A review of minibinder designs against the Foxborovirus minor tail protein

The target was the minor tail protein from Foxborovirus.

Target sequence: MPSTNADKLEIADYIASRVNKITPHSGDPGTTGANRIGTLEAALTWPAAAMNGAVARAVSNPAAVVIPANTTVSHYGVWNGSTFRRGYPMQNPITTGPSPVSVDLTAEVNYTA

Starting binder sequence: NYSEEEIRRIAREIFEEVKAEFGDFGQLFGEVKDGDKHFFIFPVILKEFRREVRRRIKERFPNLSDQEINELIIYALRESQ

None of these binders was made or tested, and all structures and effects on binding are computed predictions.

Design 1. Aspartate in place of the binder's Phe40, together with tyrosine in place of Ile45, was predicted to weaken binding greatly. Both sat on the binder's second strand, where Phe40 grazed target Glu108 and Ile45 made a backbone hydrogen bond with target Asp104. The variant could not be placed reliably on the target, and neither edit could be blamed separately.

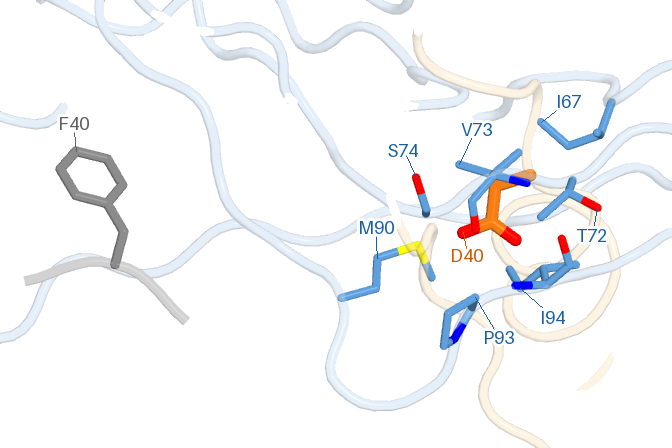
Aspartate in place of Phe40, overlaid on the earlier pose, with the old side chain gray, the new one orange and target residues including Ile67, Met90 and Ile94 blue. These views use one predicted model apiece and draw its polar contacts as dashes; some don't hold up in repeat predictions, and the text doesn't count them.

Design 2. Valine in place of Ile41 weakened predicted binding relative to the starting design. This second-strand isoleucine had only brushed target Thr106, Ala107 and Glu108. Such light contacts did not explain why removing one carbon left the binding mode uncertain.

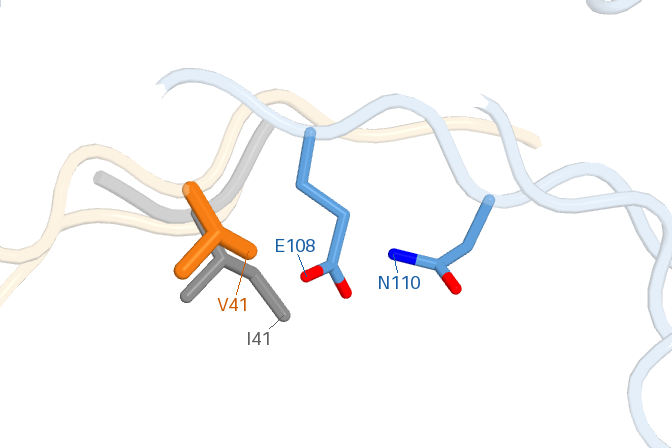
Valine in place of Ile41, with target Glu108 and Asn110.

Design 3. With glutamine in place of Ile45, binding was predicted to weaken sharply. Glutamine could in principle keep the backbone bond to target Asp104, yet no dependable complex emerged. Its polar side chain may have supported this stretch of strand less well than the nonpolar isoleucine.

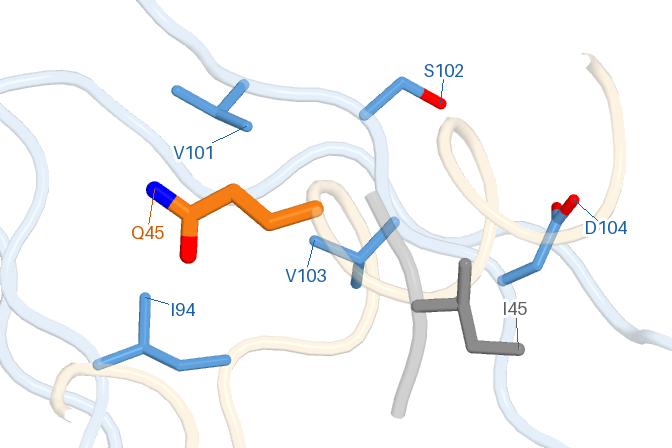
Glutamine in place of Ile45, overlaid on the earlier pose, with target Ile94 and Val101 through Asp104.

Design 4. Phenylalanine in place of Lys47 was predicted to weaken binding severely. On the binder's second helix, the lysine had made a backbone hydrogen bond with target Ser102 and lain against Ser102, Val103 and Asp104. The variant's position was unresolved, but an uncharged ring plausibly made a poorer neighbor for the acidic Asp104.

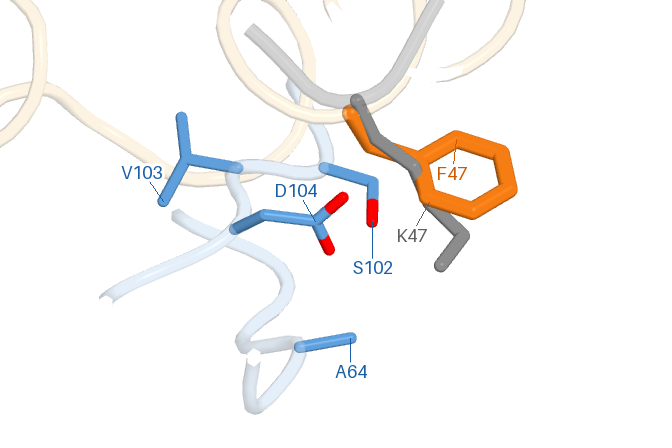
Phenylalanine in place of Lys47, overlaid on the earlier pose, with target Ala64 and Ser102 through Asp104.

Design 5. Putting proline in place of Ile45 made predicted binding much weaker, and no clear binding mode remained. Proline lacks a backbone amide hydrogen and fits strands poorly, so it probably disrupted the pairing with target Asp104.

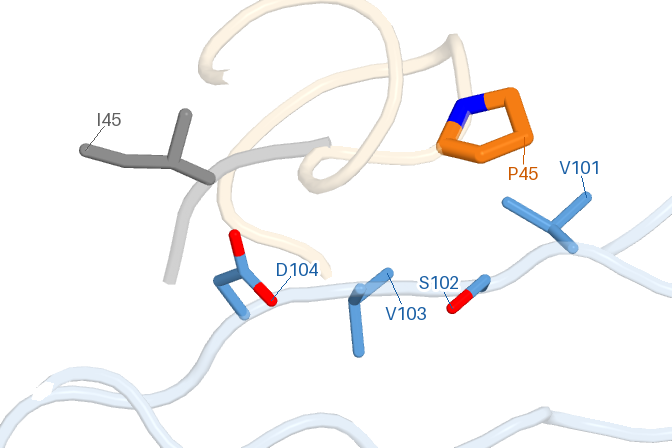
Proline in place of Ile45, overlaid on the earlier pose, with target Val101 through Asp104.

Design 6. Lysine in place of Arg50 was predicted to weaken binding, leaving the start as the best design so far. From the second helix, the arginine had rested on target Pro62 and formed a salt bridge with target Asp104. Lysine kept the charge but gave no reliable complex, suggesting that arginine's reach or flat guanidinium group also mattered.

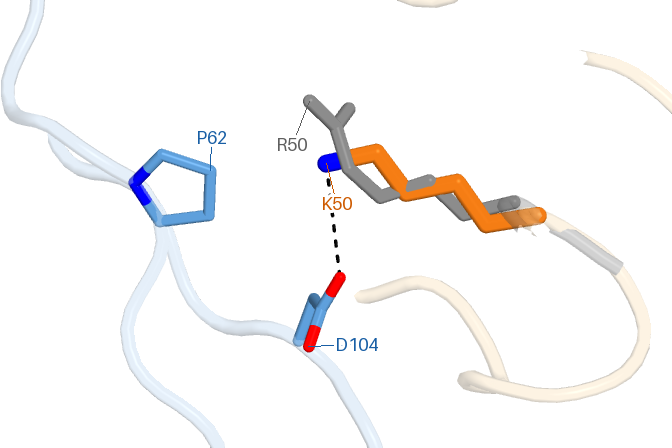
Lysine in place of Arg50, with target Pro62 and Asp104.

Design 7. Methionine in place of Ile45 was predicted to strengthen binding, and the edit was carried forward. The backbone bond to target Asp104 persisted, while binder Asn70 lost its contact with target Pro62, so the contacts did not explain the gain. Taken with the tyrosine, glutamine and proline variants, the result suggested a preference for a nonpolar side chain without a ring.

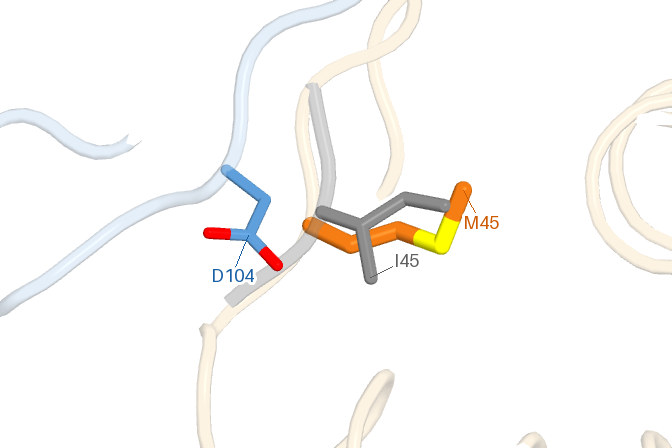
Methionine in place of Ile45, with target Asp104.

Design 8. Lysine in place of Val44 and leucine in place of Lys47 together weakened predicted binding greatly against design 7. Val44, on the second strand, had nestled against target Tyr76, Val103 and Leu105, and Lys47 by then had a salt bridge to target Asp104. No trustworthy complex resulted. Either a charge in that hydrophobic patch or the missing salt bridge could have been responsible.

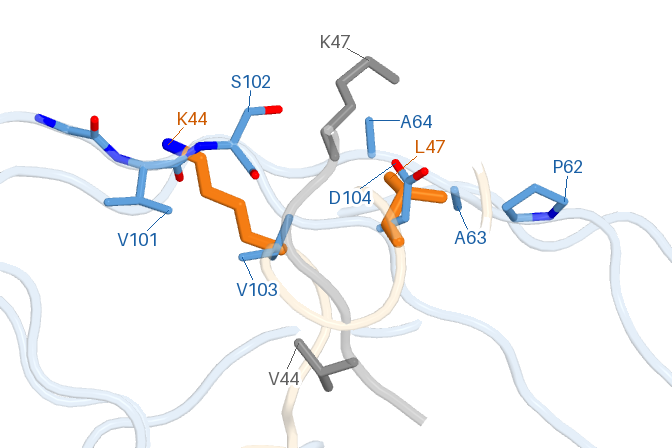
Lysine in place of Val44 and leucine in place of Lys47, overlaid on the earlier pose, with target residues including Ser102, Val103 and Asp104.

Design 9. With tyrosine in place of Leu28 and lysine in place of Met45, binding was predicted to weaken substantially. Leu28, on the first strand, had touched target Ile94, while Met45 paired with the backbone of target Asp104. Both edits made nonpolar positions more polar, a possible cause, but the variant's placement was uncertain and their effects could not be separated.

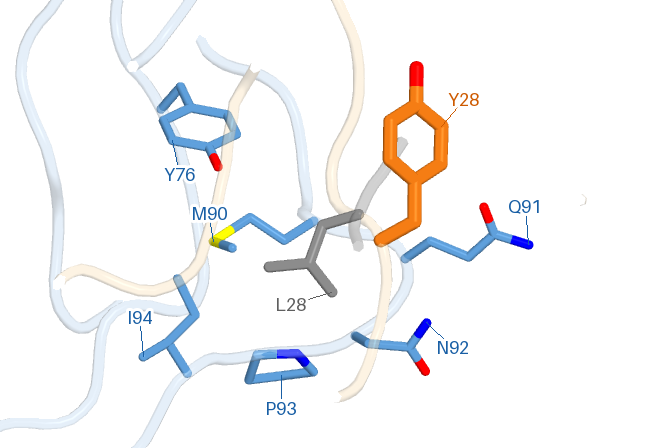
Tyrosine in place of Leu28, overlaid on the earlier pose, with target Tyr76 and Met90 through Ile94.

Design 10. Valine in place of Ile41, this time alongside Met45, was predicted to strengthen binding greatly and gave the new best design so far. Valine kept the backbone hydrogen bond that Ile41 made with target Glu108 in design 7, but no longer packed against that residue. Binder Gln27 gained hydrogen bonds to the backbone of target Gln91 and Asn92. Meanwhile, binder Val32 and Phe40 lost contact with target Tyr88, and binder Asp34 lost its salt bridge to target Arg86. The same edit had fared poorly in design 2, so its value evidently depended on Met45, perhaps through a shift in how the strands were seated.

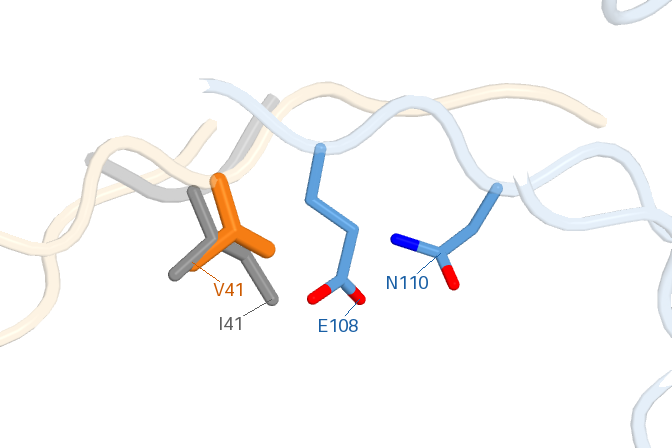
Valine in place of Ile41, with target Glu108 and Asn110.

Design 11. Aspartate in place of Glu31, combined with methionine in place of Arg78, left predicted binding far weaker than in design 10. The loop residue Glu31 had no lasting contact, and aspartate only grazed target Tyr76. On the third helix, methionine reduced a salt bridge with target Glu108 to a faint touch. Binder Gln27 also lost its bond to target Gln91, and binder Phe29 its contact with target Tyr88. The salt bridge was a plausible cause, though neither edit was tried alone.

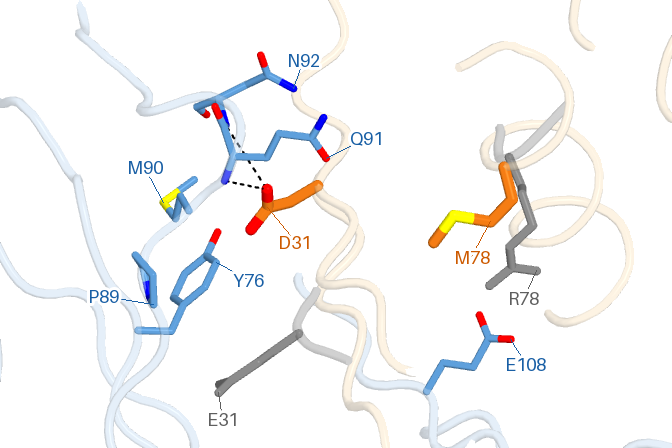
Aspartate in place of Glu31 and methionine in place of Arg78, with the old binder overlaid on the new pose and target residues including Tyr76, Gln91 and Glu108.

Design 12. Leucine in place of Gln27 was predicted to weaken binding. The first-strand glutamine had lain against target Met90 and Asn92 and hydrogen-bonded to the backbone of Gln91 and Asn92. Leucine, whose side chain cannot make such bonds, held no stable contact, and binder Phe29 came away from target Tyr76 and Tyr88. The amide may therefore have helped hold this strand down.

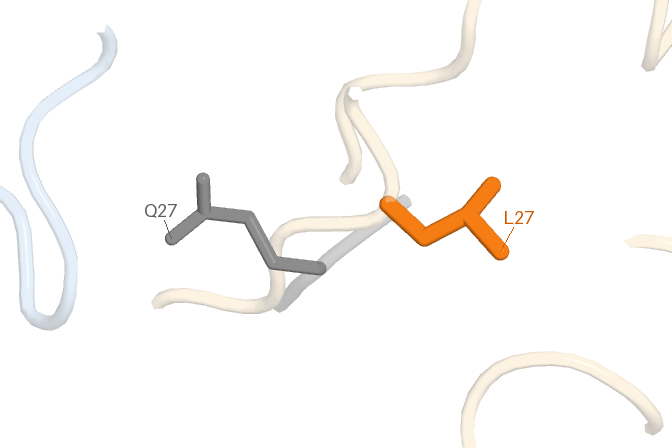
Leucine in place of Gln27, with no target residue near enough to be drawn.

Design 13. Lysine in place of Leu28 plus valine in place of Arg50 greatly weakened predicted binding. In the best design so far, Leu28 only skimmed target Gln91, whereas Arg50 rested against target Pro62 and Asp104. Valine may have been too short to reach them, but without a credible complex or separate edits the cause stayed open.

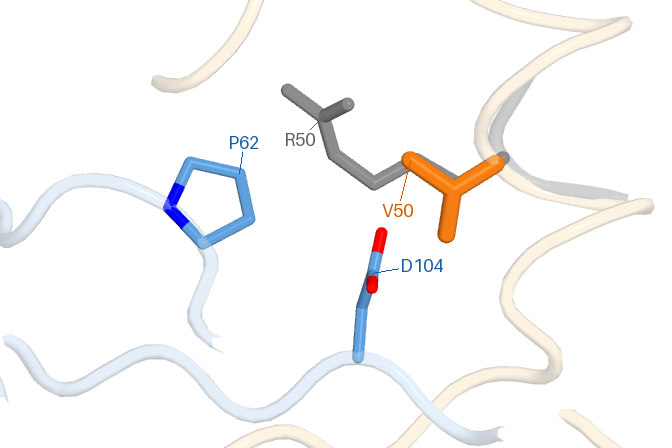
Valine in place of Arg50, with target Pro62 and Asp104.

Design 14. With isoleucine in place of Lys37, binding was predicted to weaken. This loop position kept its backbone pairing with target Thr112, lost another hydrogen bond to it, and gained packing against target Tyr111 and Ala113. Binder Phe40 and Val41 gained packing too. Losses elsewhere may have outweighed these gains, including the hydrogen bonds from binder Gln27 to target Gln91 and from binder Gln67 to target Val59.

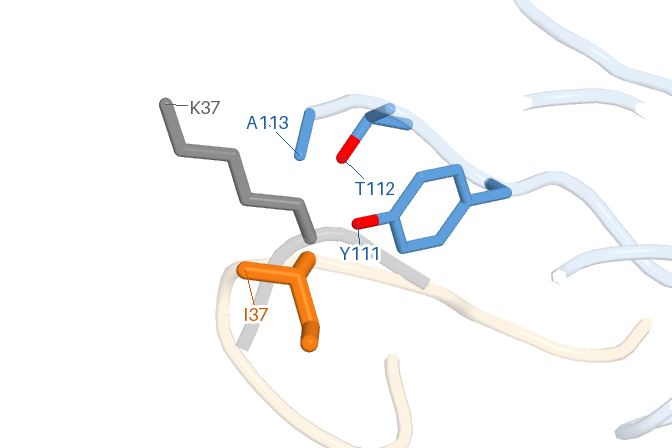
Isoleucine in place of Lys37, with target Tyr111, Thr112 and Ala113.

Design 15. Leucine in place of Lys47, now on its own, was predicted to weaken binding sharply. It removed the charge that paired with target Asp104, and the binder could no longer be placed with confidence. As with phenylalanine in design 4, nonpolar bulk appeared to be a poor substitute for lysine.

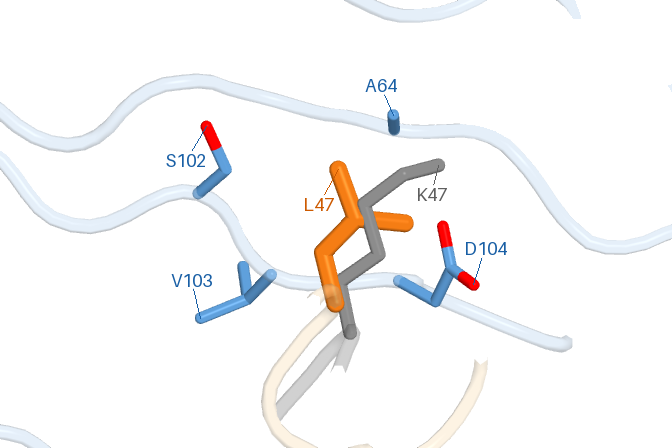
Leucine in place of Lys47, with target Ala64 and Ser102 through Asp104.

Design 16. Glutamate in place of Phe39 and glutamine in place of Glu71 were together predicted to strengthen binding, and both were kept. In the loop before the second strand, Glu39 retained the backbone bond with target Asn110 but lost the ring's packing there. On the third helix, Gln71 touched target Val59 as glutamate had. The benefit may have been indirect, since binder Phe29 newly reached target Leu105 and binder Phe40 reached target Trp46. Neither edit could be credited alone.

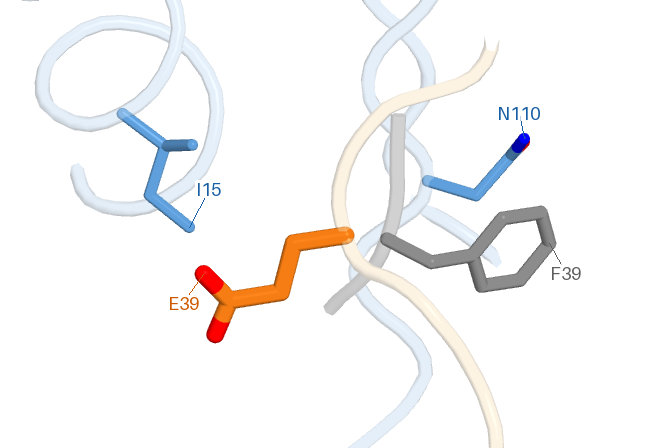
Glutamate in place of Phe39, with target Ile15 and Asn110.

Design 17. Valine in place of Phe29 weakened predicted binding compared with design 16. The first-strand phenylalanine had spanned target Tyr76, Tyr88 and Leu105. Valine kept both tyrosines and exchanged Leu105 for target Met90, but probably filled this hydrophobic surface less fully than the ring.

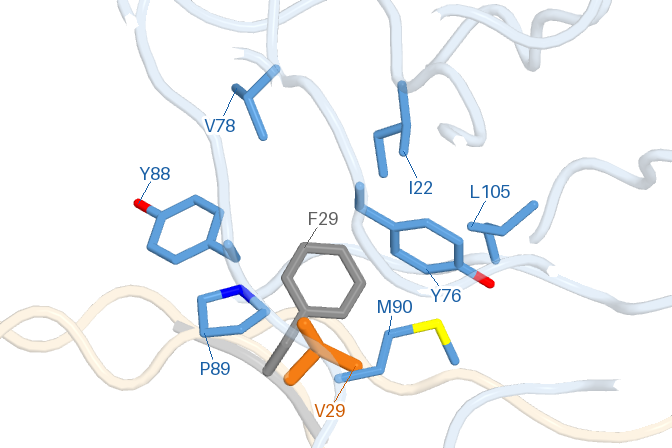
Valine in place of Phe29, with target residues including Tyr76, Tyr88, Met90 and Leu105.

Design 18. Threonine in place of Gln27, paired with tyrosine in place of Arg50, was predicted to weaken binding severely. No reliable complex was obtained. Threonine may have been too short for glutamine's bonds to target Gln91 and Asn92, and tyrosine could not replace arginine's salt bridge to target Asp104. Each edit's share was unknown.

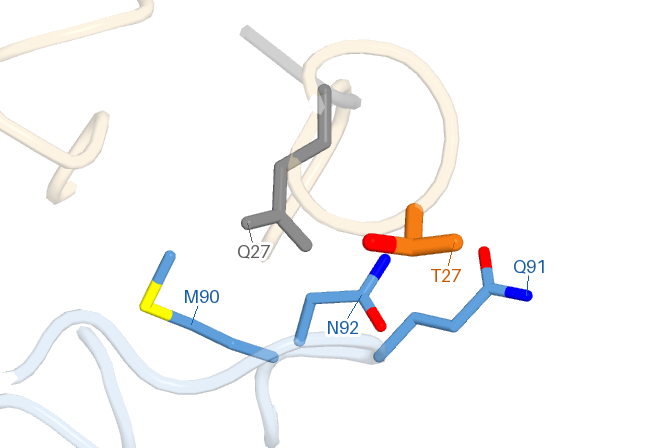
Threonine in place of Gln27, overlaid on the earlier pose, with target Met90, Gln91 and Asn92.

Design 19. With threonine in place of Phe42, predicted binding became far weaker. The second-strand ring had sat among target Ile22, Val78, Tyr88 and Ala107, whereas threonine reached only Ile22 and Tyr76. Binder Gln27 lost its contact with target Met90 and its bond to Asn92, and a restored salt bridge from binder Asp34 to target Arg86 did not compensate. A small polar side chain probably left the hydrophobic site underfilled.

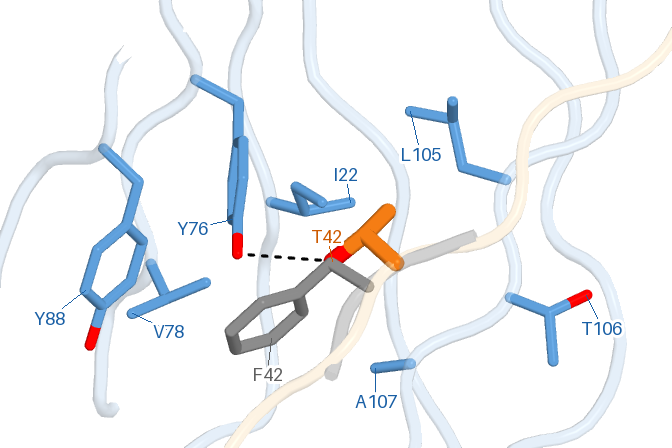
Threonine in place of Phe42, with target residues including Ile22, Tyr76, Val78, Tyr88 and Ala107.

Design 16 was the best overall, with predicted binding much stronger than the start and a confidently modelled interface. It carried glutamate in place of Phe39, valine in place of Ile41, methionine in place of Ile45 and glutamine in place of Glu71.

Final binder sequence: NYSEEEIRRIAREIFEEVKAEFGDFGQLFGEVKDGDKHEFVFPVMLKEFRREVRRRIKERFPNLSDQEINQLIIYALRESQ

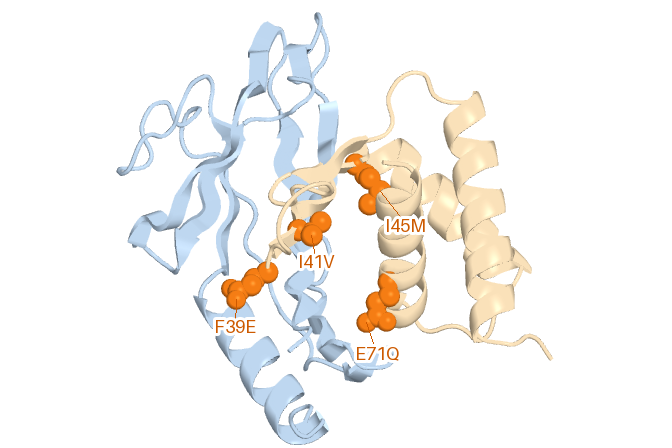
The whole final complex, with the target pale blue, the binder pale orange and the side chains that differ from the start as orange spheres.

The predictions favored a binder that paired its backbone along the target strand running from Ser102 to Asn110. Binder Glu39, Val41, Pro43, Met45 and Lys47 bonded to target Asn110, Glu108, Thr106, Asp104 and Ser102, respectively. Side chains mattered even here: methionine did best at position 45, and valine helped at 41 only once that methionine was present.

Beside this pairing, the favored design covered the target's hydrophobic surface with Phe29, Phe40, Phe42 and Val44. Single edits supported large aromatic side chains at 29 and especially 42, while the evidence for 40 and 44 came only from contacts and paired edits. The preferred polar anchors were binder Gln27 against the backbone of target Gln91 and Asn92, binder Lys47 and Arg50 at target Asp104, and, less certainly, binder Arg78 at target Glu108.

On the binder, the predictions argued against proline or glutamine at 45, small replacements for the rings at 29 and 42, nonpolar replacements at 27, 37 and 47, and even the conservative change to lysine at 50.